Interviewer: How does an antibody hold a surface where aromatic rings and hydrophobic patches sit among acidic side chains? The target is a fructosamine kinase family protein from Burkholderiales, possibly a single domain: MEHTADEHVKYKGYTIFPMPSLSAGELWFGGYEITKDGTPVCVRKNIFPGFFYSEAAWVDSIEHAKIEIDNLAM

The starting antibody Fv is: VH: EVQLVQSGAEVKKPGSSVKVSCKASGGTFSNYDISWVRQAPGQGLEWMGGIIISSGITNYAQKFQGRVTITADESTSTAYMELSSLRSEDTAVYYCARRNIDTPDRKVSWGQGTLVTVSS VL: NFMLTQPHSVSESPGKTVTISCTRSSGDNGTLLAYWYQQRPGSAPTTVIYRNSNRASGVPDRFSGSIDSSSNSASLTISGLKTEDEADYYCQSIDVRSDNWVFGGGTKLTVL

Designer: It has to cover the nonpolar parts while giving nearby charges a partner. All structures and binding effects here are computed, not measured. H: and L: mark the antibody's heavy and light chains, unprefixed residues are the target's, and numbering is sequential along each chain. The best design so far is the reference.

Interviewer: What about H:Arg106→Asn with L:Asp99→Arg?

Designer: H:Arg106 has no steady contact, while L:Asp99 in CDR-L3 lies against Phe51 and Phe52 and hydrogen-bonds to the Phe52 and Tyr53 backbone. Predicted affinity is far lower. No reliable pose emerges; arginine probably cannot replace aspartate as a hydrogen-bond acceptor.

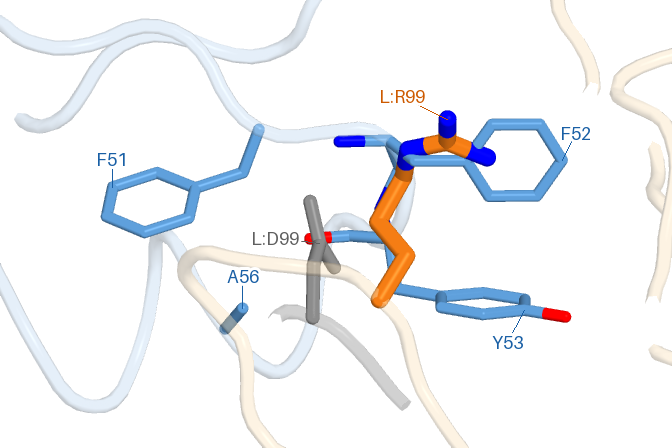
L:Asp99→Arg overlaid on the reference pose near Phe51, Phe52 and Tyr53, with the old side chain gray, the new orange and the target blue. The close-ups each come from a single predicted structure, whose polar contacts are dashed; a bond that most other predictions lack is treated as absent in the text.

Interviewer: And H:Ser35→Trp with H:Thr58→Ile?

Designer: The serine hydrogen-bonds to Tyr53, and the threonine grazes Phe52. This design comes out ahead in the prediction and becomes the reference. Both new side chains only skim the target, so the benefit may be indirect: H:Asn59 now meets Tyr53, and L:Trp101 meets Glu55.

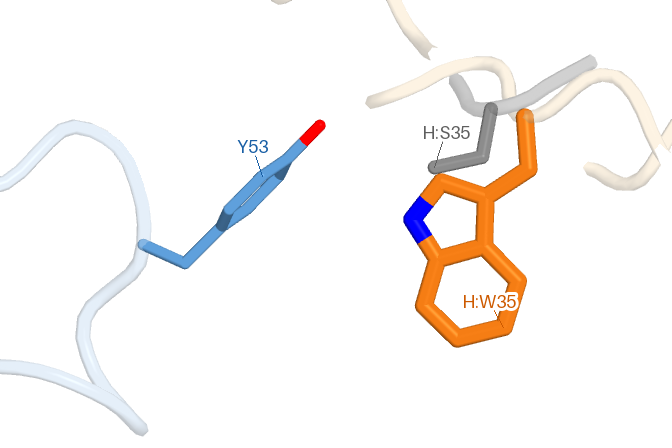
H:Ser35→Trp beside Tyr53.

Interviewer: What do H:Ile57→Gln, H:Ile58→Thr and H:Asp102→Thr do?

Designer: In CDR-H2, H:Ile57 rests on Glu26 and Phe52 and H:Ile58 brushes Phe52; H:Asp102 lacks a steady partner. The set is computed to be favorable and is carried forward. The new residues make little contact, though L:Asp99 regains a backbone bond to Tyr53. No single mutation can take credit.

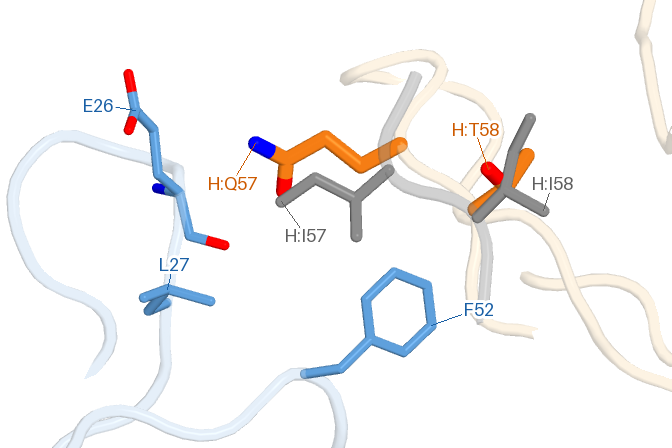
H:Ile57→Gln and H:Ile58→Thr near Glu26 and Phe52.

Interviewer: How about L:Thr31→Pro with L:Ala34→Val?

Designer: In CDR-L1, L:Thr31 touches Ile62 and hydrogen-bonds to Glu63 and Lys66; L:Ala34 makes no lasting contact. The pair comes out far behind in the prediction, with no dependable pose. Proline lacks an amide hydrogen, which may cost the backbone bond to Glu63.

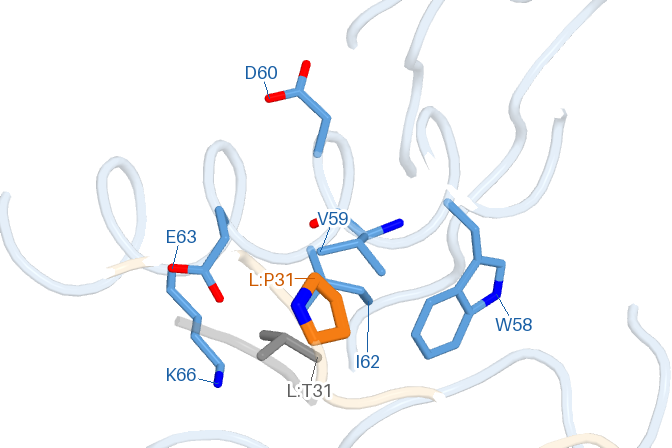
L:Thr31→Pro overlaid on the reference pose near Ile62, Glu63 and Lys66.

Interviewer: And H:Gly50→Leu with H:Asn59→Ile?

Designer: The glycine skims Phe52 and Tyr53, and the asparagine leans on Phe52. Predicted affinity is lower. Leucine reaches Tyr53, but H:Trp47 loses that ring and isoleucine hardly meets Phe52, suggesting that added bulk rearranges the aromatic contacts.

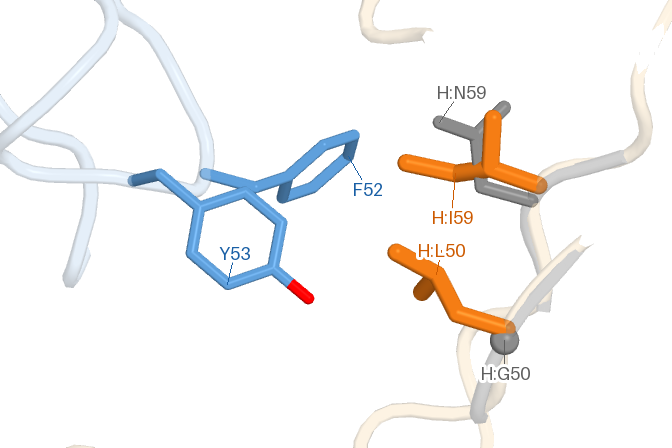
H:Gly50→Leu and H:Asn59→Ile near Phe52 and Tyr53, with the reference overlaid on the new pose.

Interviewer: What happens with H:Arg106→Glu and L:Ile94→Phe?

Designer: In this reference, H:Arg106 bonds to Ser54 and pairs with Glu55, while L:Ile94 fits against Tyr53, Glu55 and Ala56. The change is computed to be strongly unfavorable. The pose is uncertain; charge repulsion and crowding are both plausible causes.

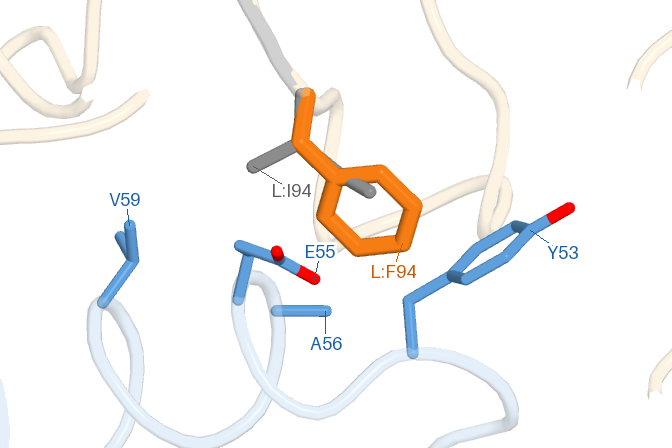
L:Ile94→Phe overlaid on the reference pose near Tyr53, Glu55 and Ala56.

Interviewer: Take H:Gln57→Thr, H:Arg99→Ser and L:Thr31→Pro.

Designer: H:Gln57 grazes Glu26 and Phe52, H:Arg99 in CDR-H3 forms a salt bridge with Glu55, and L:Thr31 bonds to Glu63 and Lys66. Predicted affinity is much lower. H:Thr57 meets Phe52 and proline meets Ile62 and Glu63, apparently too little to repay the lost bridge and hydrogen bonds.

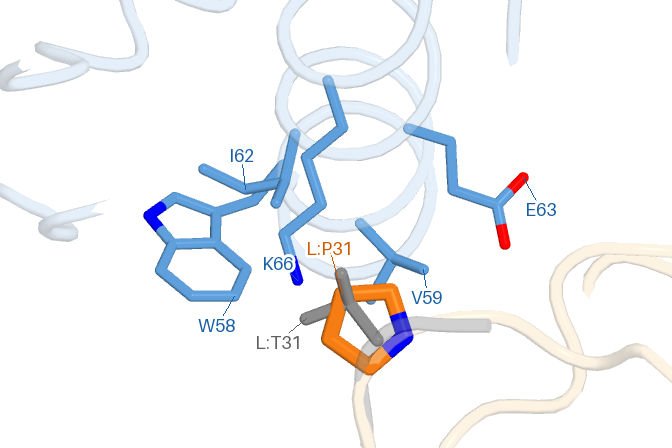
L:Thr31→Pro near Ile62, Glu63 and Lys66.

Interviewer: What about L:Thr31→Tyr, L:Val96→Ile and L:Asp99→Met?

Designer: The threonine holds Glu63 and Lys66, the valine touches Ala56 and Val59, and the aspartate bonds to the aromatic loop's backbone. The design comes out behind in the prediction. Tyrosine adds contact with Val9 and Val59, and isoleucine with Asp60, but methionine loses the backbone bonds, which probably matter more.

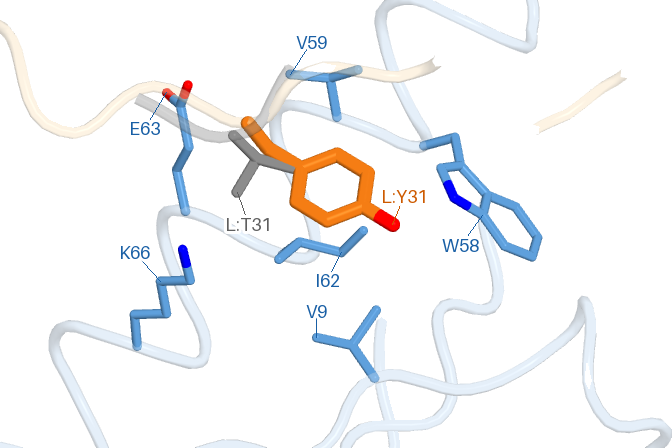
L:Thr31→Tyr near Val9, Val59, Ile62 and Glu63.

Interviewer: And L:Thr31→Asn, L:Leu33→Tyr and L:Asn54→Tyr?

Designer: L:Thr31 bonds to the target's helix, L:Leu33 nestles against Glu55, Trp58 and Val59, and L:Asn54 has no steady partner. Predicted affinity is far lower, and no convincing pose appears. Tyrosine may be too large for the leucine's space.

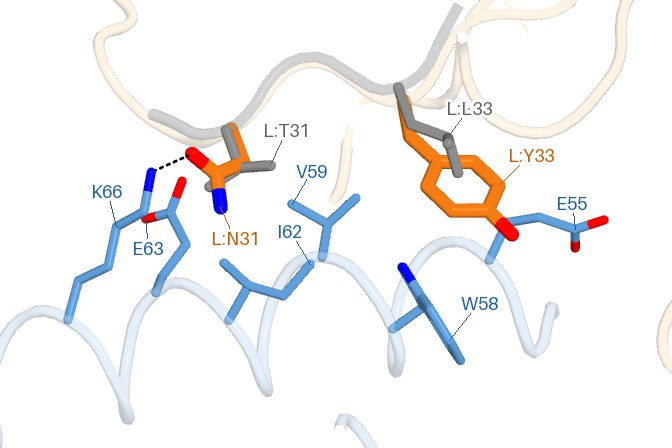
L:Thr31→Asn and L:Leu33→Tyr near Glu55, Trp58, Val59 and Glu63.

Interviewer: How does L:Thr31→Ile fare with L:Tyr50→Val?

Designer: The threonine bonds to Glu63 and Lys66; the framework tyrosine has no stable contact. The prediction comes out about level, so the reference stays. Isoleucine keeps the backbone bond to Glu63 and touches Val9, Trp58, Val59 and Ile62, perhaps trading side-chain hydrogen bonds evenly for nonpolar contact.

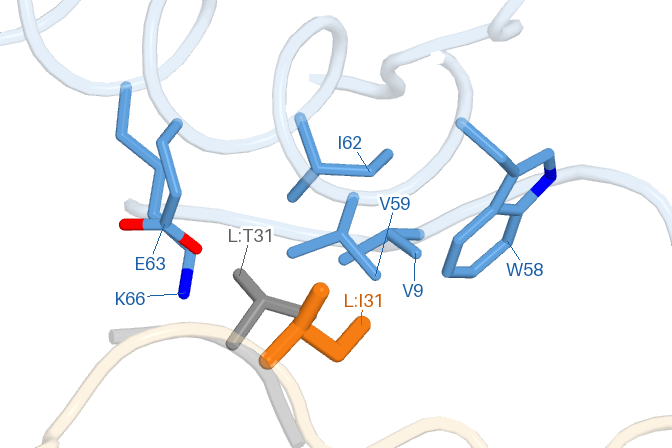
L:Thr31→Ile near Val9, Trp58, Val59 and Ile62.

Interviewer: And H:Asn59→Gly with H:Arg99→Ser?

Designer: These residues engage Phe52 and Glu55, respectively. Replacing them is computed to be highly unfavorable. Glycine loses Phe52 and serine only brushes Glu55, so lost packing and lost charge pairing may both contribute.

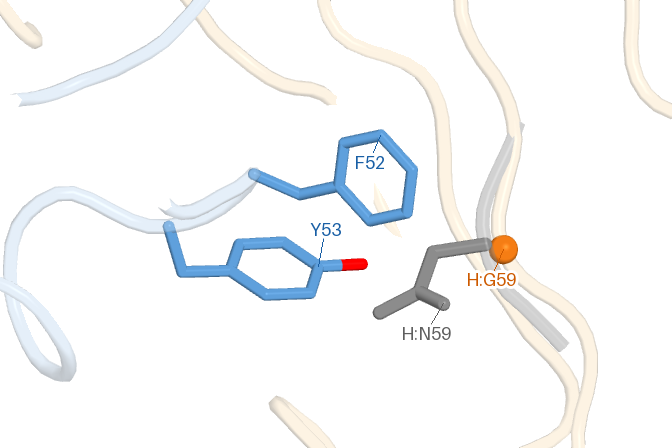
H:Asn59→Gly near Phe52 and Tyr53.

Interviewer: What do H:Trp35→Ser and L:Asn29→Thr do?

Designer: The tryptophan just grazes Tyr53, and the asparagine has no steady contact. Predicted affinity is higher, making this the reference. Serine restores its Tyr53 hydrogen bond, L:Thr29 makes a backbone bond with Lys66, and L:Asp28 pairs with that lysine, while L:Thr31 gives up its hydrogen bonds. Both directions at H:35 appear in favorable designs, so the accompanying mutations may be decisive.

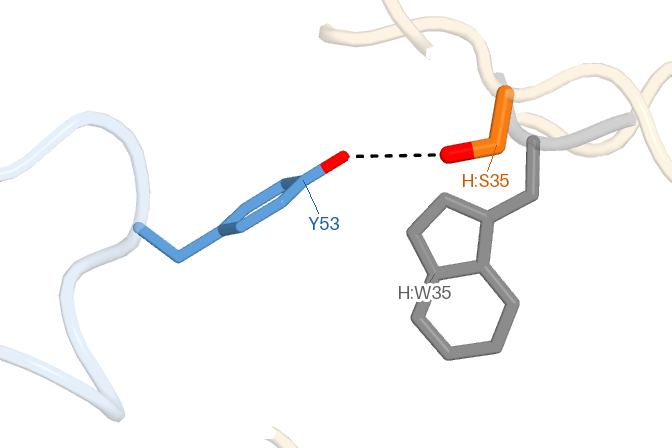
H:Trp35→Ser beside Tyr53.

Interviewer: Consider H:Thr103→Ser, L:Asp28→Ser and L:Thr31→Pro.

Designer: H:Thr103 skims Glu2, L:Asp28 pairs with Lys66 close to the like-charged Glu63, and L:Thr31 now rests on Val59 and Ile62. This comes out behind in the prediction. Proline touches Trp58 and Ile62, but neither serine holds the target. Losing both Lys66 links and the bridge from L:Arg97 to Glu63 is the likely cost.

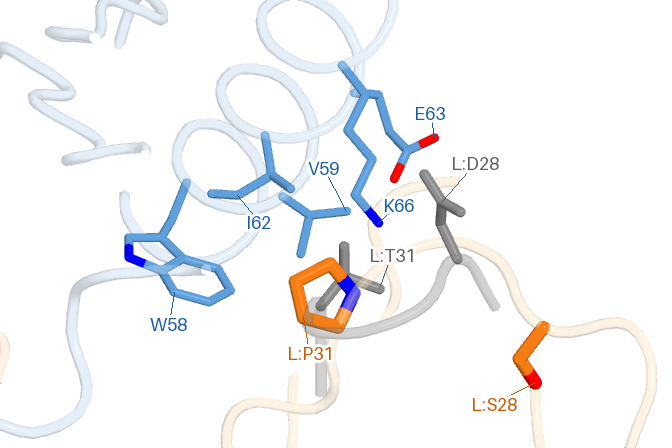
L:Thr31→Pro and L:Asp28→Ser near Ile62, Glu63 and Lys66.

Interviewer: And L:Val96→Gly with L:Asp99→Pro?

Designer: The valine now covers Phe51, Ala56, Val59 and Asp60, and the aspartate bonds to the Phe52 and Tyr53 backbone. Predicted affinity is much lower, without a trustworthy pose. Glycine presumably leaves a gap, and proline offers no carboxylate.

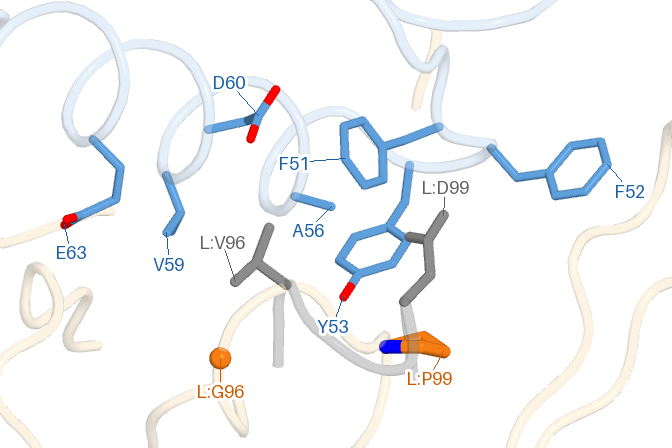
L:Val96→Gly and L:Asp99→Pro near Phe51, Phe52, Tyr53 and Val59.

Interviewer: What about H:Thr103→Leu, L:Thr31→Phe and L:Asp99→Val?

Designer: H:Thr103 brushes Glu2, L:Thr31 touches Val59 and Ile62, and L:Asp99 grips the loop backbone. The combination is computed to be very unfavorable. With the pose unresolved, the cause is unclear, though valine's side chain cannot accept hydrogen bonds.

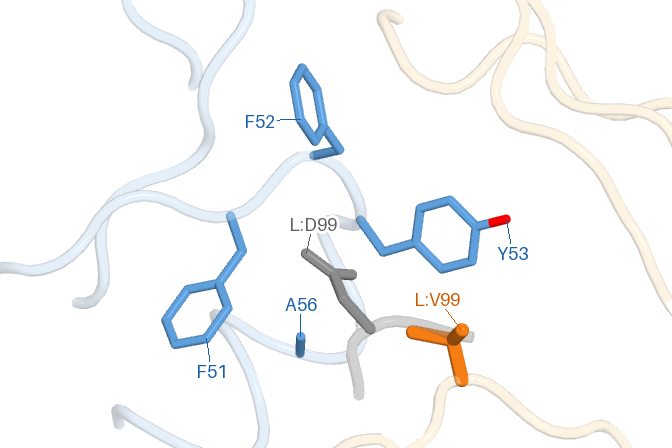
L:Asp99→Val near Phe51, Phe52 and Tyr53.

Interviewer: And H:Arg99→Ser with L:Thr31→Pro?

Designer: The arginine lies against Tyr53 and pairs with Glu55; the threonine meets Val59 and Ile62. The design comes out far behind in the prediction. Serine loses contact, proline shifts toward Trp58, and light-chain links to Glu63 and Lys66 disappear. H:Arg106 picks up Glu55, seemingly without making up those losses.

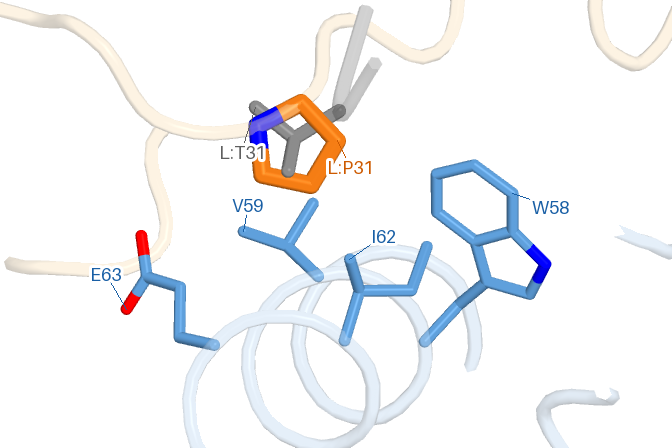
L:Thr31→Pro near Trp58, Val59 and Ile62.

Interviewer: How about H:Ser55→Gly, L:Thr31→Met and L:Arg51→Glu?

Designer: H:Ser55 touches Glu26, L:Thr31 sits on Val59 and Ile62, and L:Arg51 in CDR-L2 pairs with Glu7. Predicted affinity is far lower. Glycine scarcely reaches Glu26, methionine meets Trp58, and the links to Glu63 and Lys66 vanish. The new glutamate loses Glu7 and sits near Glu55, probably repelling it.

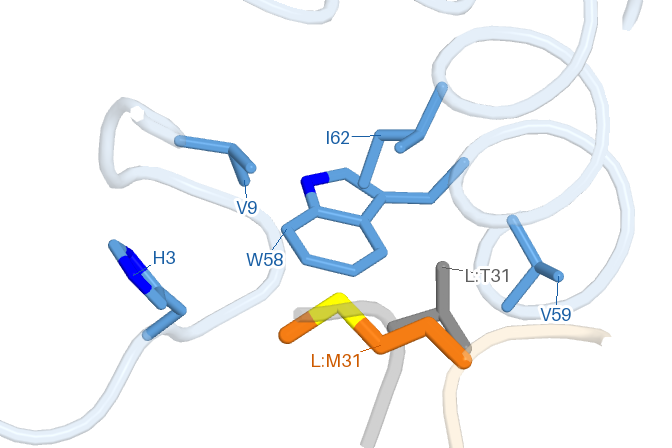
L:Thr31→Met near Trp58, Val59 and Ile62.

Interviewer: Which design ranks highest overall?

Designer: The one that differs from the start by H:Ile57→Gln, H:Asp102→Thr and L:Asn29→Thr. Its predicted affinity is far higher than the start's, and its interface is modelled with confidence: VH: EVQLVQSGAEVKKPGSSVKVSCKASGGTFSNYDISWVRQAPGQGLEWMGGIIISSGQTNYAQKFQGRVTITADESTSTAYMELSSLRSEDTAVYYCARRNITTPDRKVSWGQGTLVTVSS VL: NFMLTQPHSVSESPGKTVTISCTRSSGDTGTLLAYWYQQRPGSAPTTVIYRNSNRASGVPDRFSGSIDSSSNSASLTISGLKTEDEADYYCQSIDVRSDNWVFGGGTKLTVL

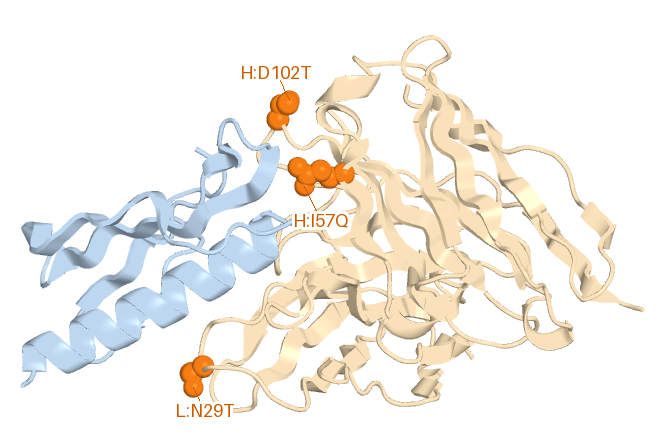
The whole final complex, with the target pale blue, the binder pale orange and side chains that differ from the start as orange spheres.

Interviewer: So what does this target want from a binder?

Designer: At the aromatic loop, the predictions favor a hydrogen-bond acceptor at L:Asp99, with H:Ile52 and H:Asn59 against Phe52, and H:Ser35, H:Trp47 and L:Trp101 around Tyr53. Along the helix, they favor modest aliphatic side chains at L:Leu33, L:Ile94 and L:Val96, and threonine or possibly isoleucine at L:31. They also favor matched charges: H:Arg99 with Glu55, H:Arg106 with Glu2, L:Arg51 with Glu7, L:Arg97 with Glu63, and L:Asp28 with Lys66.

They disfavor replacing L:Asp99, removing or reversing interface charges, proline at L:31, and aromatic bulk at L:33 or L:94. Because every design combines mutations, each single-position preference remains an inference.